# A minibinder against the toluene-4-monooxygenase effector

The target is the effector component of the bacterial toluene-4-monooxygenase system. The site combines its N-terminal helix, a surface of β-strands and neighbouring loops, including the C-terminal tail.

Target sequence: MSTLADQALHNNNVGPIIRAGDLVEPVIETAEIDNPGKEITVEDRRAYVRIAAEGELILTRKTLEEQLGRPFNMQELEINLASFAGQIQADEDQIRFYFDKTM

Starting binder, 84 residues: DEIEEIFKGKPPSLESVKKLALLLIKKKYPNLPEKLAKQVFNGVVKEIKKHPEKYIEDTFLKDLLWVLASAARHSFKKVMRENQ

Predicted structure:
């Protein structure tokens, strides 16, 4: 148990926890496309999926629409967002999960 | 051990999540003056109350710890900026 606390405190991964459903696979693909050169970690917990990257993870509406094959409103992502790690910066065109580099 | 004692084999509650947050803050920032540590804790509690589903839903302990550690870091940064 204390090992889990230490791991969490040293974990610089950021990203969303998405409720299971039709958005999960498009979000994973979007994360890979919008964050080139980063390792995208996916942990499937059945009822939800944890999607993470080191330090910064960006999801753009344009790429998400491409992966969904339909127009997409970023508020739809928020409905399916159970939780997240990092700080969040969101507008109509993208959502960014990040840690400040001074932390 | 400390985490096991907080939950006592029960699902997360507002009180147990708050105790876990305090544990994480003390562990991450052991030399933080008590006044500032209290402000950091209050910031995390405010976040928990704002989005209770984020912290109290049926979530694996590992994922809860990940999210709480993130909230503590954010609250710490805000407190330190406000107390410059």
């Amino acid at each position: 148990m204390s090992t889990l606390a230490d791991q969490a405190l040293h974990n610089n991964n950021v990203g969303p926890i998405i409720r299971a459903g039709d958005l999960v696979e498009p979000v994973i693909e979007t994360a890979e496309i919008d964050n080139p050169g980063k390792e995208i970690t996916v942990e499937d917990r059945r009822a939800y999926v944890r999607i993470a990257a080191e330090g910064e993870l960006i999801l753009t509406r344009k790429t998400l629409e491409e992966q969904l094959g339909r127009p997409f409103n970023m508020q739809e992502l928020e409905i399916n967002l159970a939780s997240f790690a990092g700080q969040i910066q969101a507008d109509e065109d993208q959502i960014r999960f990040y840690f400040d580099k001074t932390m | 051990d400390e985490i096991e004692e907080i939950f006592k084999g029960k699902p997360p509650s507002l009180e147990s999540v708050k105790k876990l947050a305090l544990l994480l803050i003390k562990k991450k920032y052991p030399n933080l003056p008590e006044k500032l540590a209290k402000q950091v804790f209050n910031g995390v509690v405010k976040e928990i109350k704002k989005h209770p589903e984020k912290y109290i839903e049926d979530t694996f302990l590992k994922d809860l710890l990940w999210v709480l550690a993130s909230a503590a870091r954010h609250s710490f940064k805000k407190v330190m900026r406000e107390n410059q």

The binder's fourth helix supplied much of the interface, helped by the preceding loop, while helices 1 and 2 met the target's N-terminal segment. All structures and binding outcomes here were predicted in silico, not measured.

## Helix 4 and its supporting contacts

Round 1 made E57D/D63E in the starting design. In the binder's loop, E57 had formed a salt bridge with target R19; on helix 4, D63 had paired with target R45 and R50 and hydrogen-bonded to target Y48. The variant was a poorer predicted binder and could not be placed reliably. Both charges were conserved, so side-chain reach may have mattered at either position.

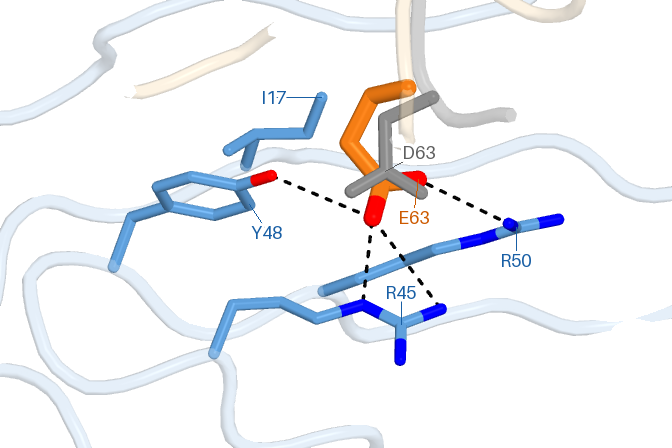
D63E, with the old side chain gray, the new one orange and target I17, R45, Y48 and R50 blue. Here and below, any dashes link polar atoms that lie close in one sampled model; only those that persist from model to model count as bonds in the text.

Round 2 tried E4N/A69L, where binder E4 had touched target M1 and binder A69 had sat against target A8 and L9. The modelled interface deteriorated, leaving no dependable pose. Leucine may have crowded the target's helix, although the edits were not separated.

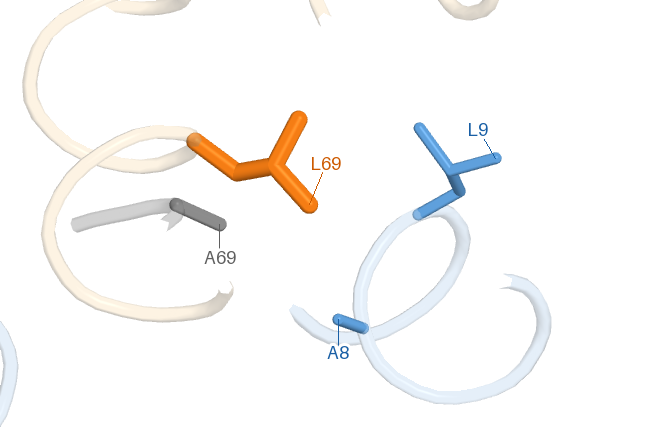
A69L beside target A8 and L9.

In round 3, D1W/L61I replaced an aspartate that grazed target M1 and S2 and a helix 4 leucine resting on that same methionine. The pair underperformed in silico. Its placement was uncertain, and these sparse contacts offered no clear explanation.

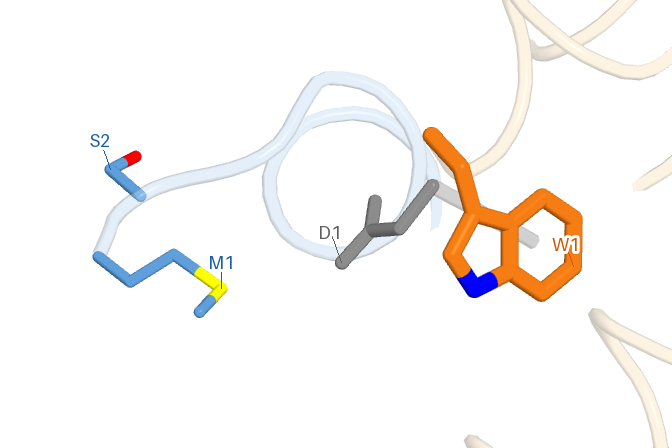
D1W near target M1 and S2.

Round 4 made A69W alone, at the position facing target A8 and L9. Predicted binding weakened, and no convincing complex emerged. An indole probably needed more room than the closely packed helices allowed.

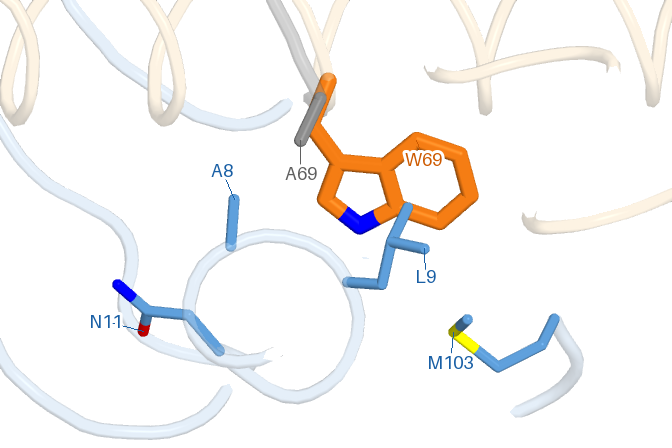
A69W with target A8, L9, N11 and M103.

Round 5, D63M, replaced the carboxylate held by target R45, R50 and Y48. This gave a poorer predicted binder with no settled orientation. Methionine presumably surrendered the polar interactions without supplying enough packing in exchange.

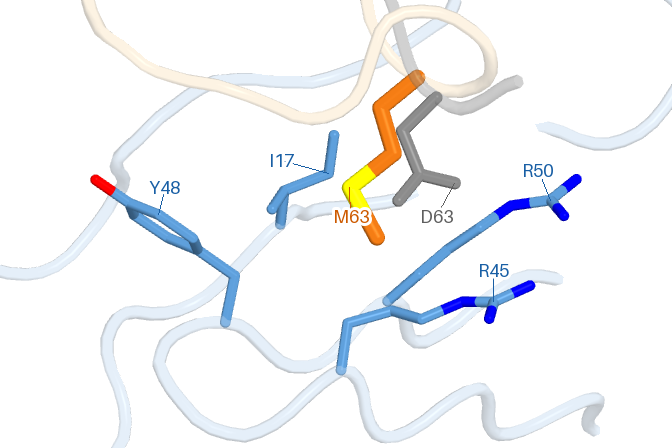
D63M among target I17, R45, Y48 and R50.

Round 6 put K27Y into helix 2, where the lysine had lain along target A5 and L9 and paired with target D6. The modelled interface deteriorated, and the pose became unreliable. Tyrosine likely could not reproduce that combination of a flexible aliphatic stem and a positive tip.

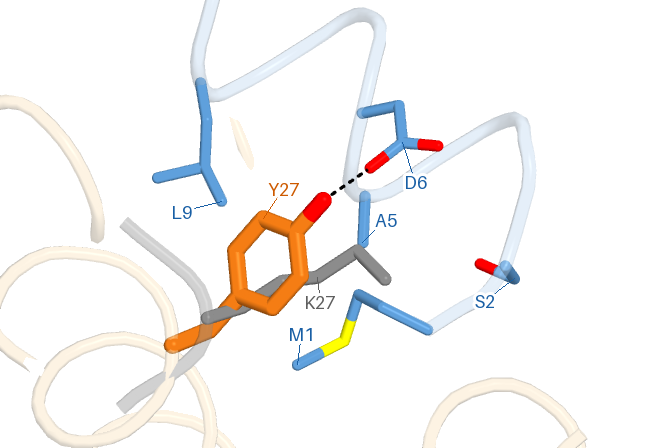
K27Y alongside target A5, D6 and L9.

R73Q, in round 7, changed a helix 4 arginine that had hydrogen-bonded to target N12 and leaned on target F99 and M103. The variant was predicted to bind more weakly, with no trustworthy geometry. Glutamine can also donate hydrogen bonds, but may have been too short to span these partners.

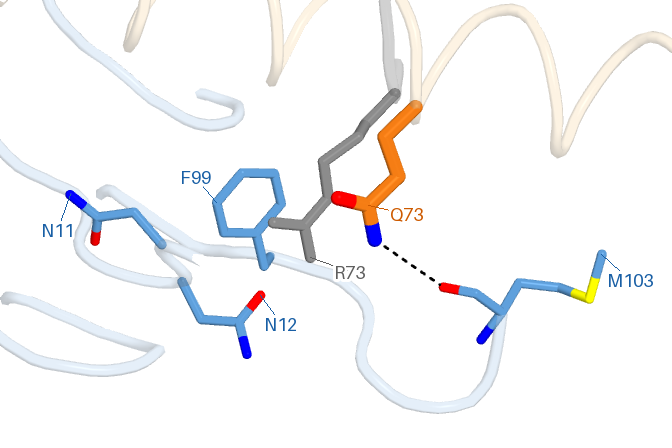
R73Q with target N11, N12, F99 and M103.

Round 8, F60S/R73Y, changed that arginine together with a loop phenylalanine whose ring had met target R45 and whose backbone had bonded to target Y48. It underperformed in silico and lacked a well-defined pose. Losing either the ring's packing or the arginine's reach could have been responsible.

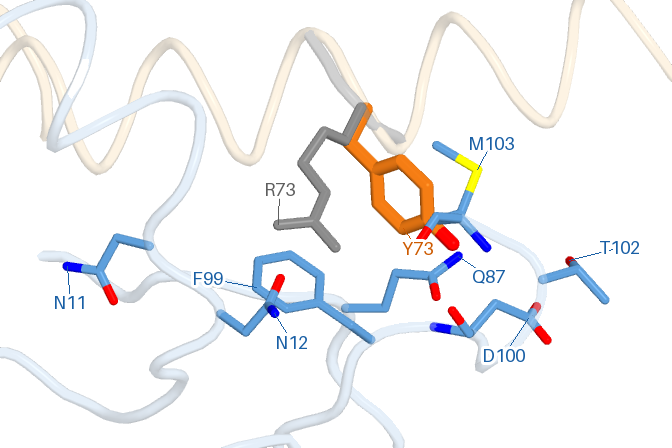
R73Y laid onto the earlier design's pose, near target N12, Q87, F99 and M103.

Round 9 made F76S, farther along helix 4, where the phenylalanine had rested on target M103. Predicted binding weakened, and the binder's position was left unresolved. A small polar serine was probably a poor substitute beside methionine.

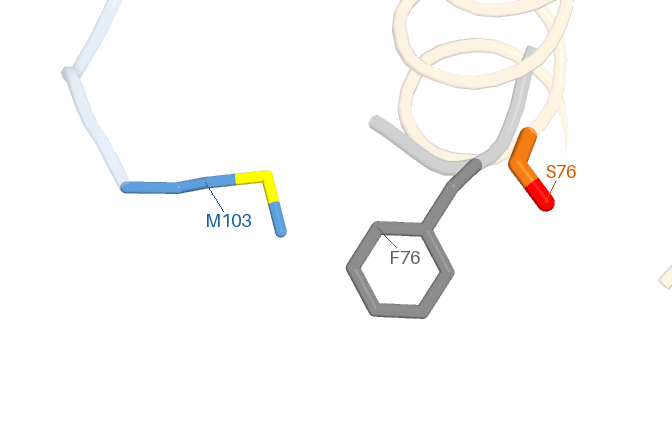
F76S next to target M103.

## The loop and the adjoining helix

Round 10 combined K54L/L65K. Binder K54, in the loop, had contacted target S83 and F84, while binder L65, on helix 4, had touched target L4. The result was a poorer predicted binder without a credible pose. A charge beside the target's leucine or a shorter, branched loop residue might explain it.

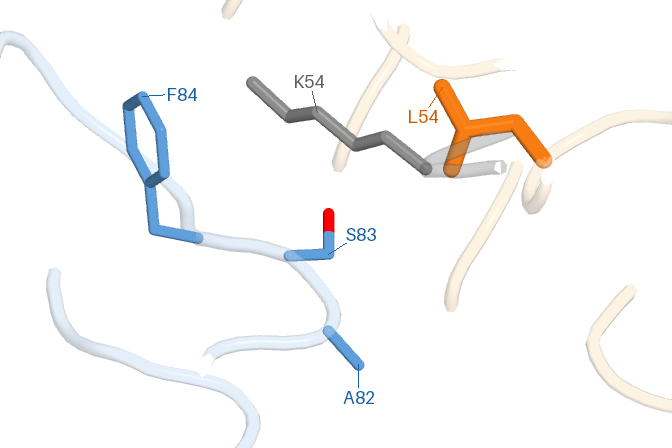
K54L superposed on the earlier design's pose, with target A82, S83 and F84.

Round 11 made K54R, again replacing the lysine against target S83 and F84. The modelled interface improved, and this variant replaced the starting design as the current lead. Arginine kept the same partners, so the contacts alone did not explain the gain; its broad guanidinium may have covered them better.

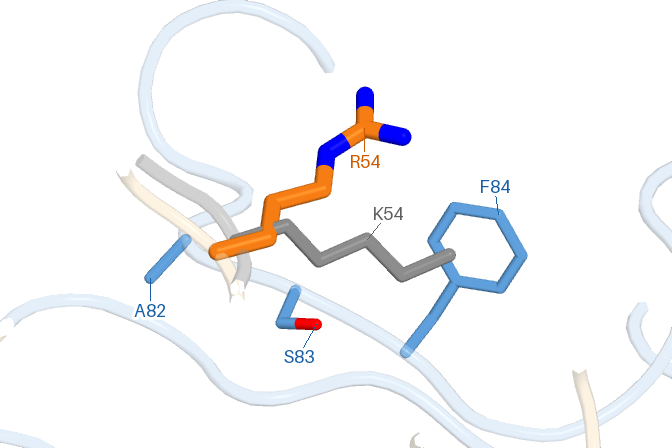
K54R beside target A82, S83 and F84.

Round 12 tested R73Y alone on the current lead, whose arginine bonded to target N12 and lay against target F99. The variant was predicted to bind far more weakly and could not be positioned with confidence. Together with glutamine's result, this suggested a need for arginine's long, flexible, positively charged side chain.

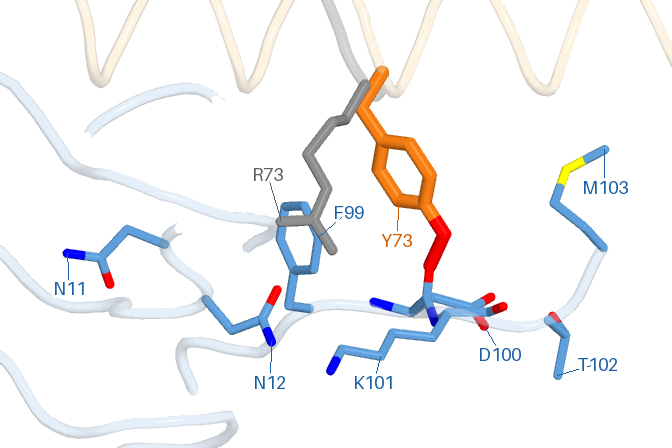
R73Y with target N12, F99, D100 and M103.

In round 13, T59L replaced a loop threonine that had touched target Y48. This was a far better predicted binder and became the current lead. Leucine retained that contact and also reached target I17, probably covering the hydrophobic patch more fully. Elsewhere, binder D1 picked up target M1 and binder I3 lost target S2.

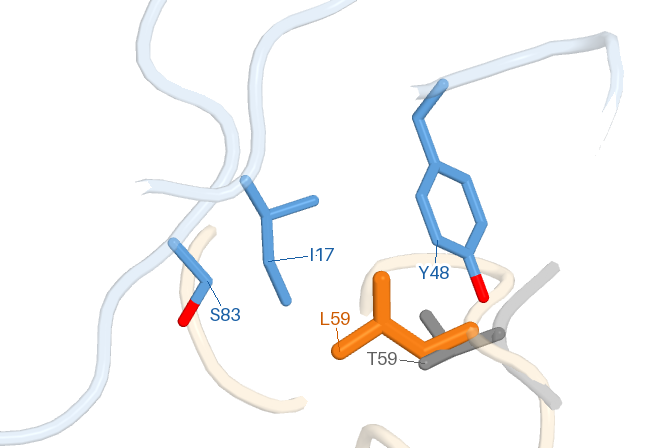
T59L with target I17, Y48 and S83.

Round 14, A69G, removed the methyl group facing target A8 and L9. The modelled interface deteriorated. Glycine held no lasting contact, and binder D1 lost target M1, although binder K77 gained a hydrogen bond to the backbone of target D100. Since larger residues had also fared poorly, alanine seemed to fill a shallow space while favoring the helix.

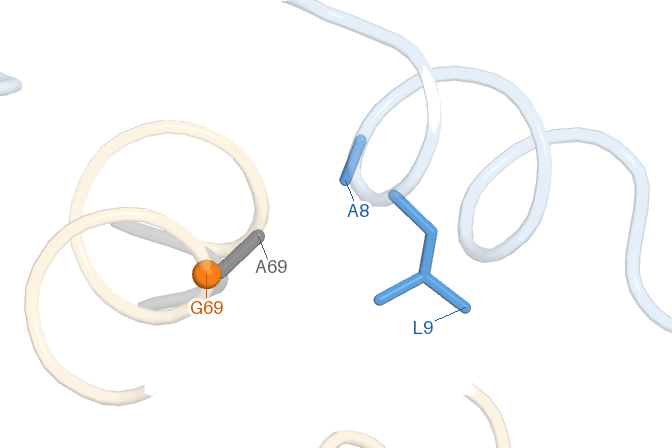
A69G opposite target A8 and L9.

Round 15 reversed a loop charge with E53K, at a glutamate that only brushed target A82. Predicted binding was essentially unchanged, and the edit was not kept. Lysine stayed equally peripheral, suggesting that charge mattered little there.

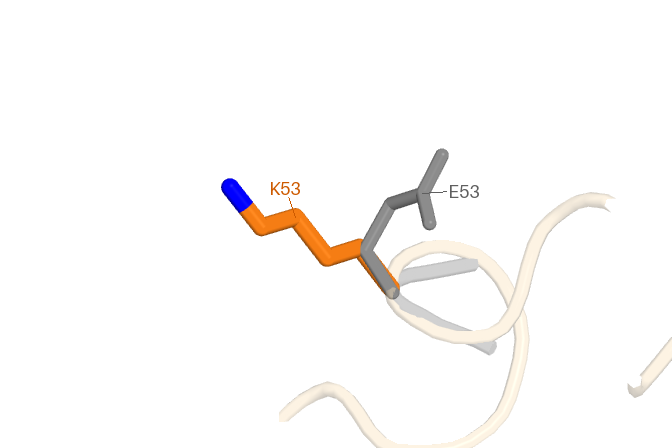
E53K, with no target residue near enough to draw.

Round 16 made D63W. The aspartate had engaged target R45, R50 and Y48, but also sat near the like charge of target E43. The variant performed about equally in silico, so the current lead stayed. Tryptophan spread across target I17, E43, R45, Y48, V49 and R50, hydrogen-bonding to the glutamate. Binder K62 now paired with target E43, and binder E57 bonded to target Y48 as binder F60 lost its own bond there. This broad repacking plausibly compensated for the lost salt bridges in a way methionine, tested in the starting design, had not.

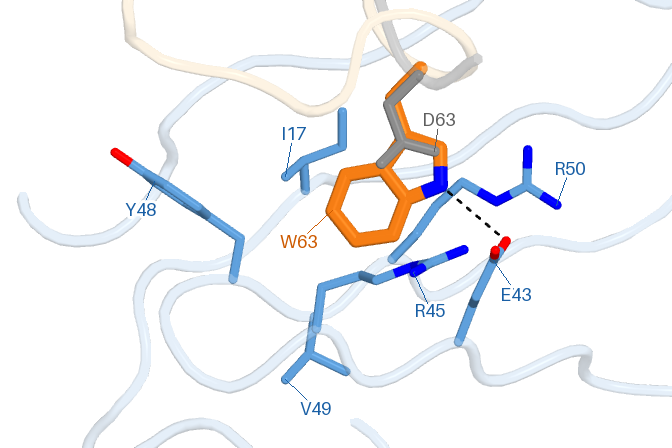
D63W among target I17, E43, R45, Y48, V49 and R50.

## Around the target's N-terminal helix

Round 17 introduced E57G/L65T. Binder E57 had paired with target R19 and touched target A82; binder L65 had rested on target L4. The pair outperformed the current lead in silico and was carried forward. Glycine made no persistent contact, threonine met target A8, and binder I3 settled against target L4 and A5. Binder D1, W66 and A69 lost target M1, G15 and L9, respectively. A smaller helix residue or a more flexible loop may have improved the seating, but neither edit was isolated.

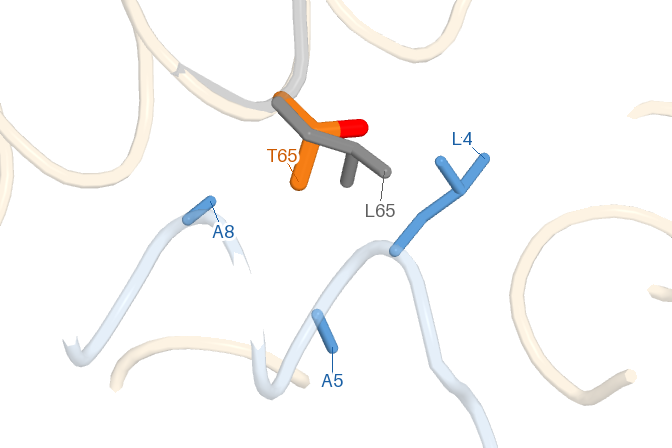
L65T beside target L4, A5 and A8.

Round 18, E2Q, neutralized a helix 1 glutamate that scarcely reached target S2. The modelled interface was about as good as before, and the edit was not retained. Glutamine found no stable partner, consistent with a position on the fringe.

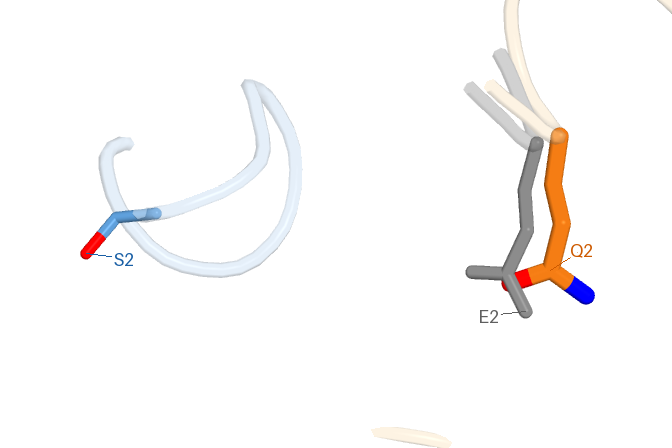
E2Q near target S2.

## The whole interface

The best design carried K54R/E57G/T59L/L65T. It had a confidently modelled interface and was a far better predicted binder than the start.

Final sequence: DEIEEIFKGKPPSLESVKKLALLLIKKKYPNLPEKLAKQVFNGVVKEIKKHPERYIGDLFLKDLTWVLASAARHSFKKVMRENQ

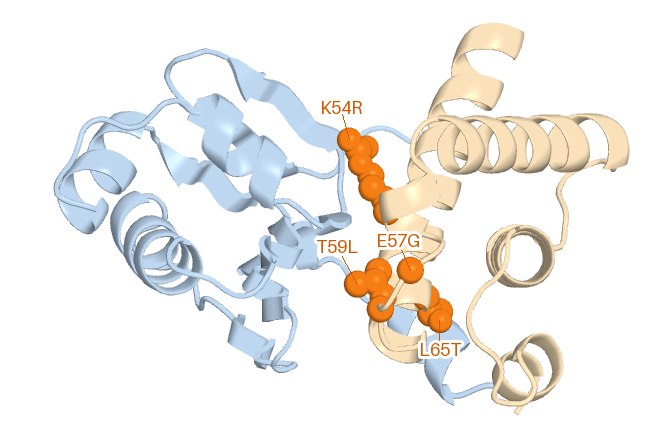
The final complex, with the target pale blue, the binder pale orange and side chains that differ from the start as orange spheres.

The predictions favor a helix laid across the target's strands and close against its N-terminal helix. Binder W66 lay centrally, over a patch including target V14, I17 and A85, while binder S70 and H74 hydrogen-bonded to target G86 and Q87; none of these positions was varied. Along this helix, the preferred residues were alanine at 69, arginine at 73 toward target N12 and F99, and phenylalanine over serine at 76. Binder position 63 accepted either aspartate's salt bridges or tryptophan's broad packing.

On the flanks, the predictions favor leucine at binder position 59 over target I17 and Y48, arginine at 54 against target S83 and F84, and lysine at 27 opposite target D6. Binder G57 and T65 are supported only as a pair, and charge at binder positions 2 and 53 made little difference. The predictions argue against bulk or glycine at binder position 69, methionine at 63, tyrosine at 27, and glutamine or tyrosine at 73.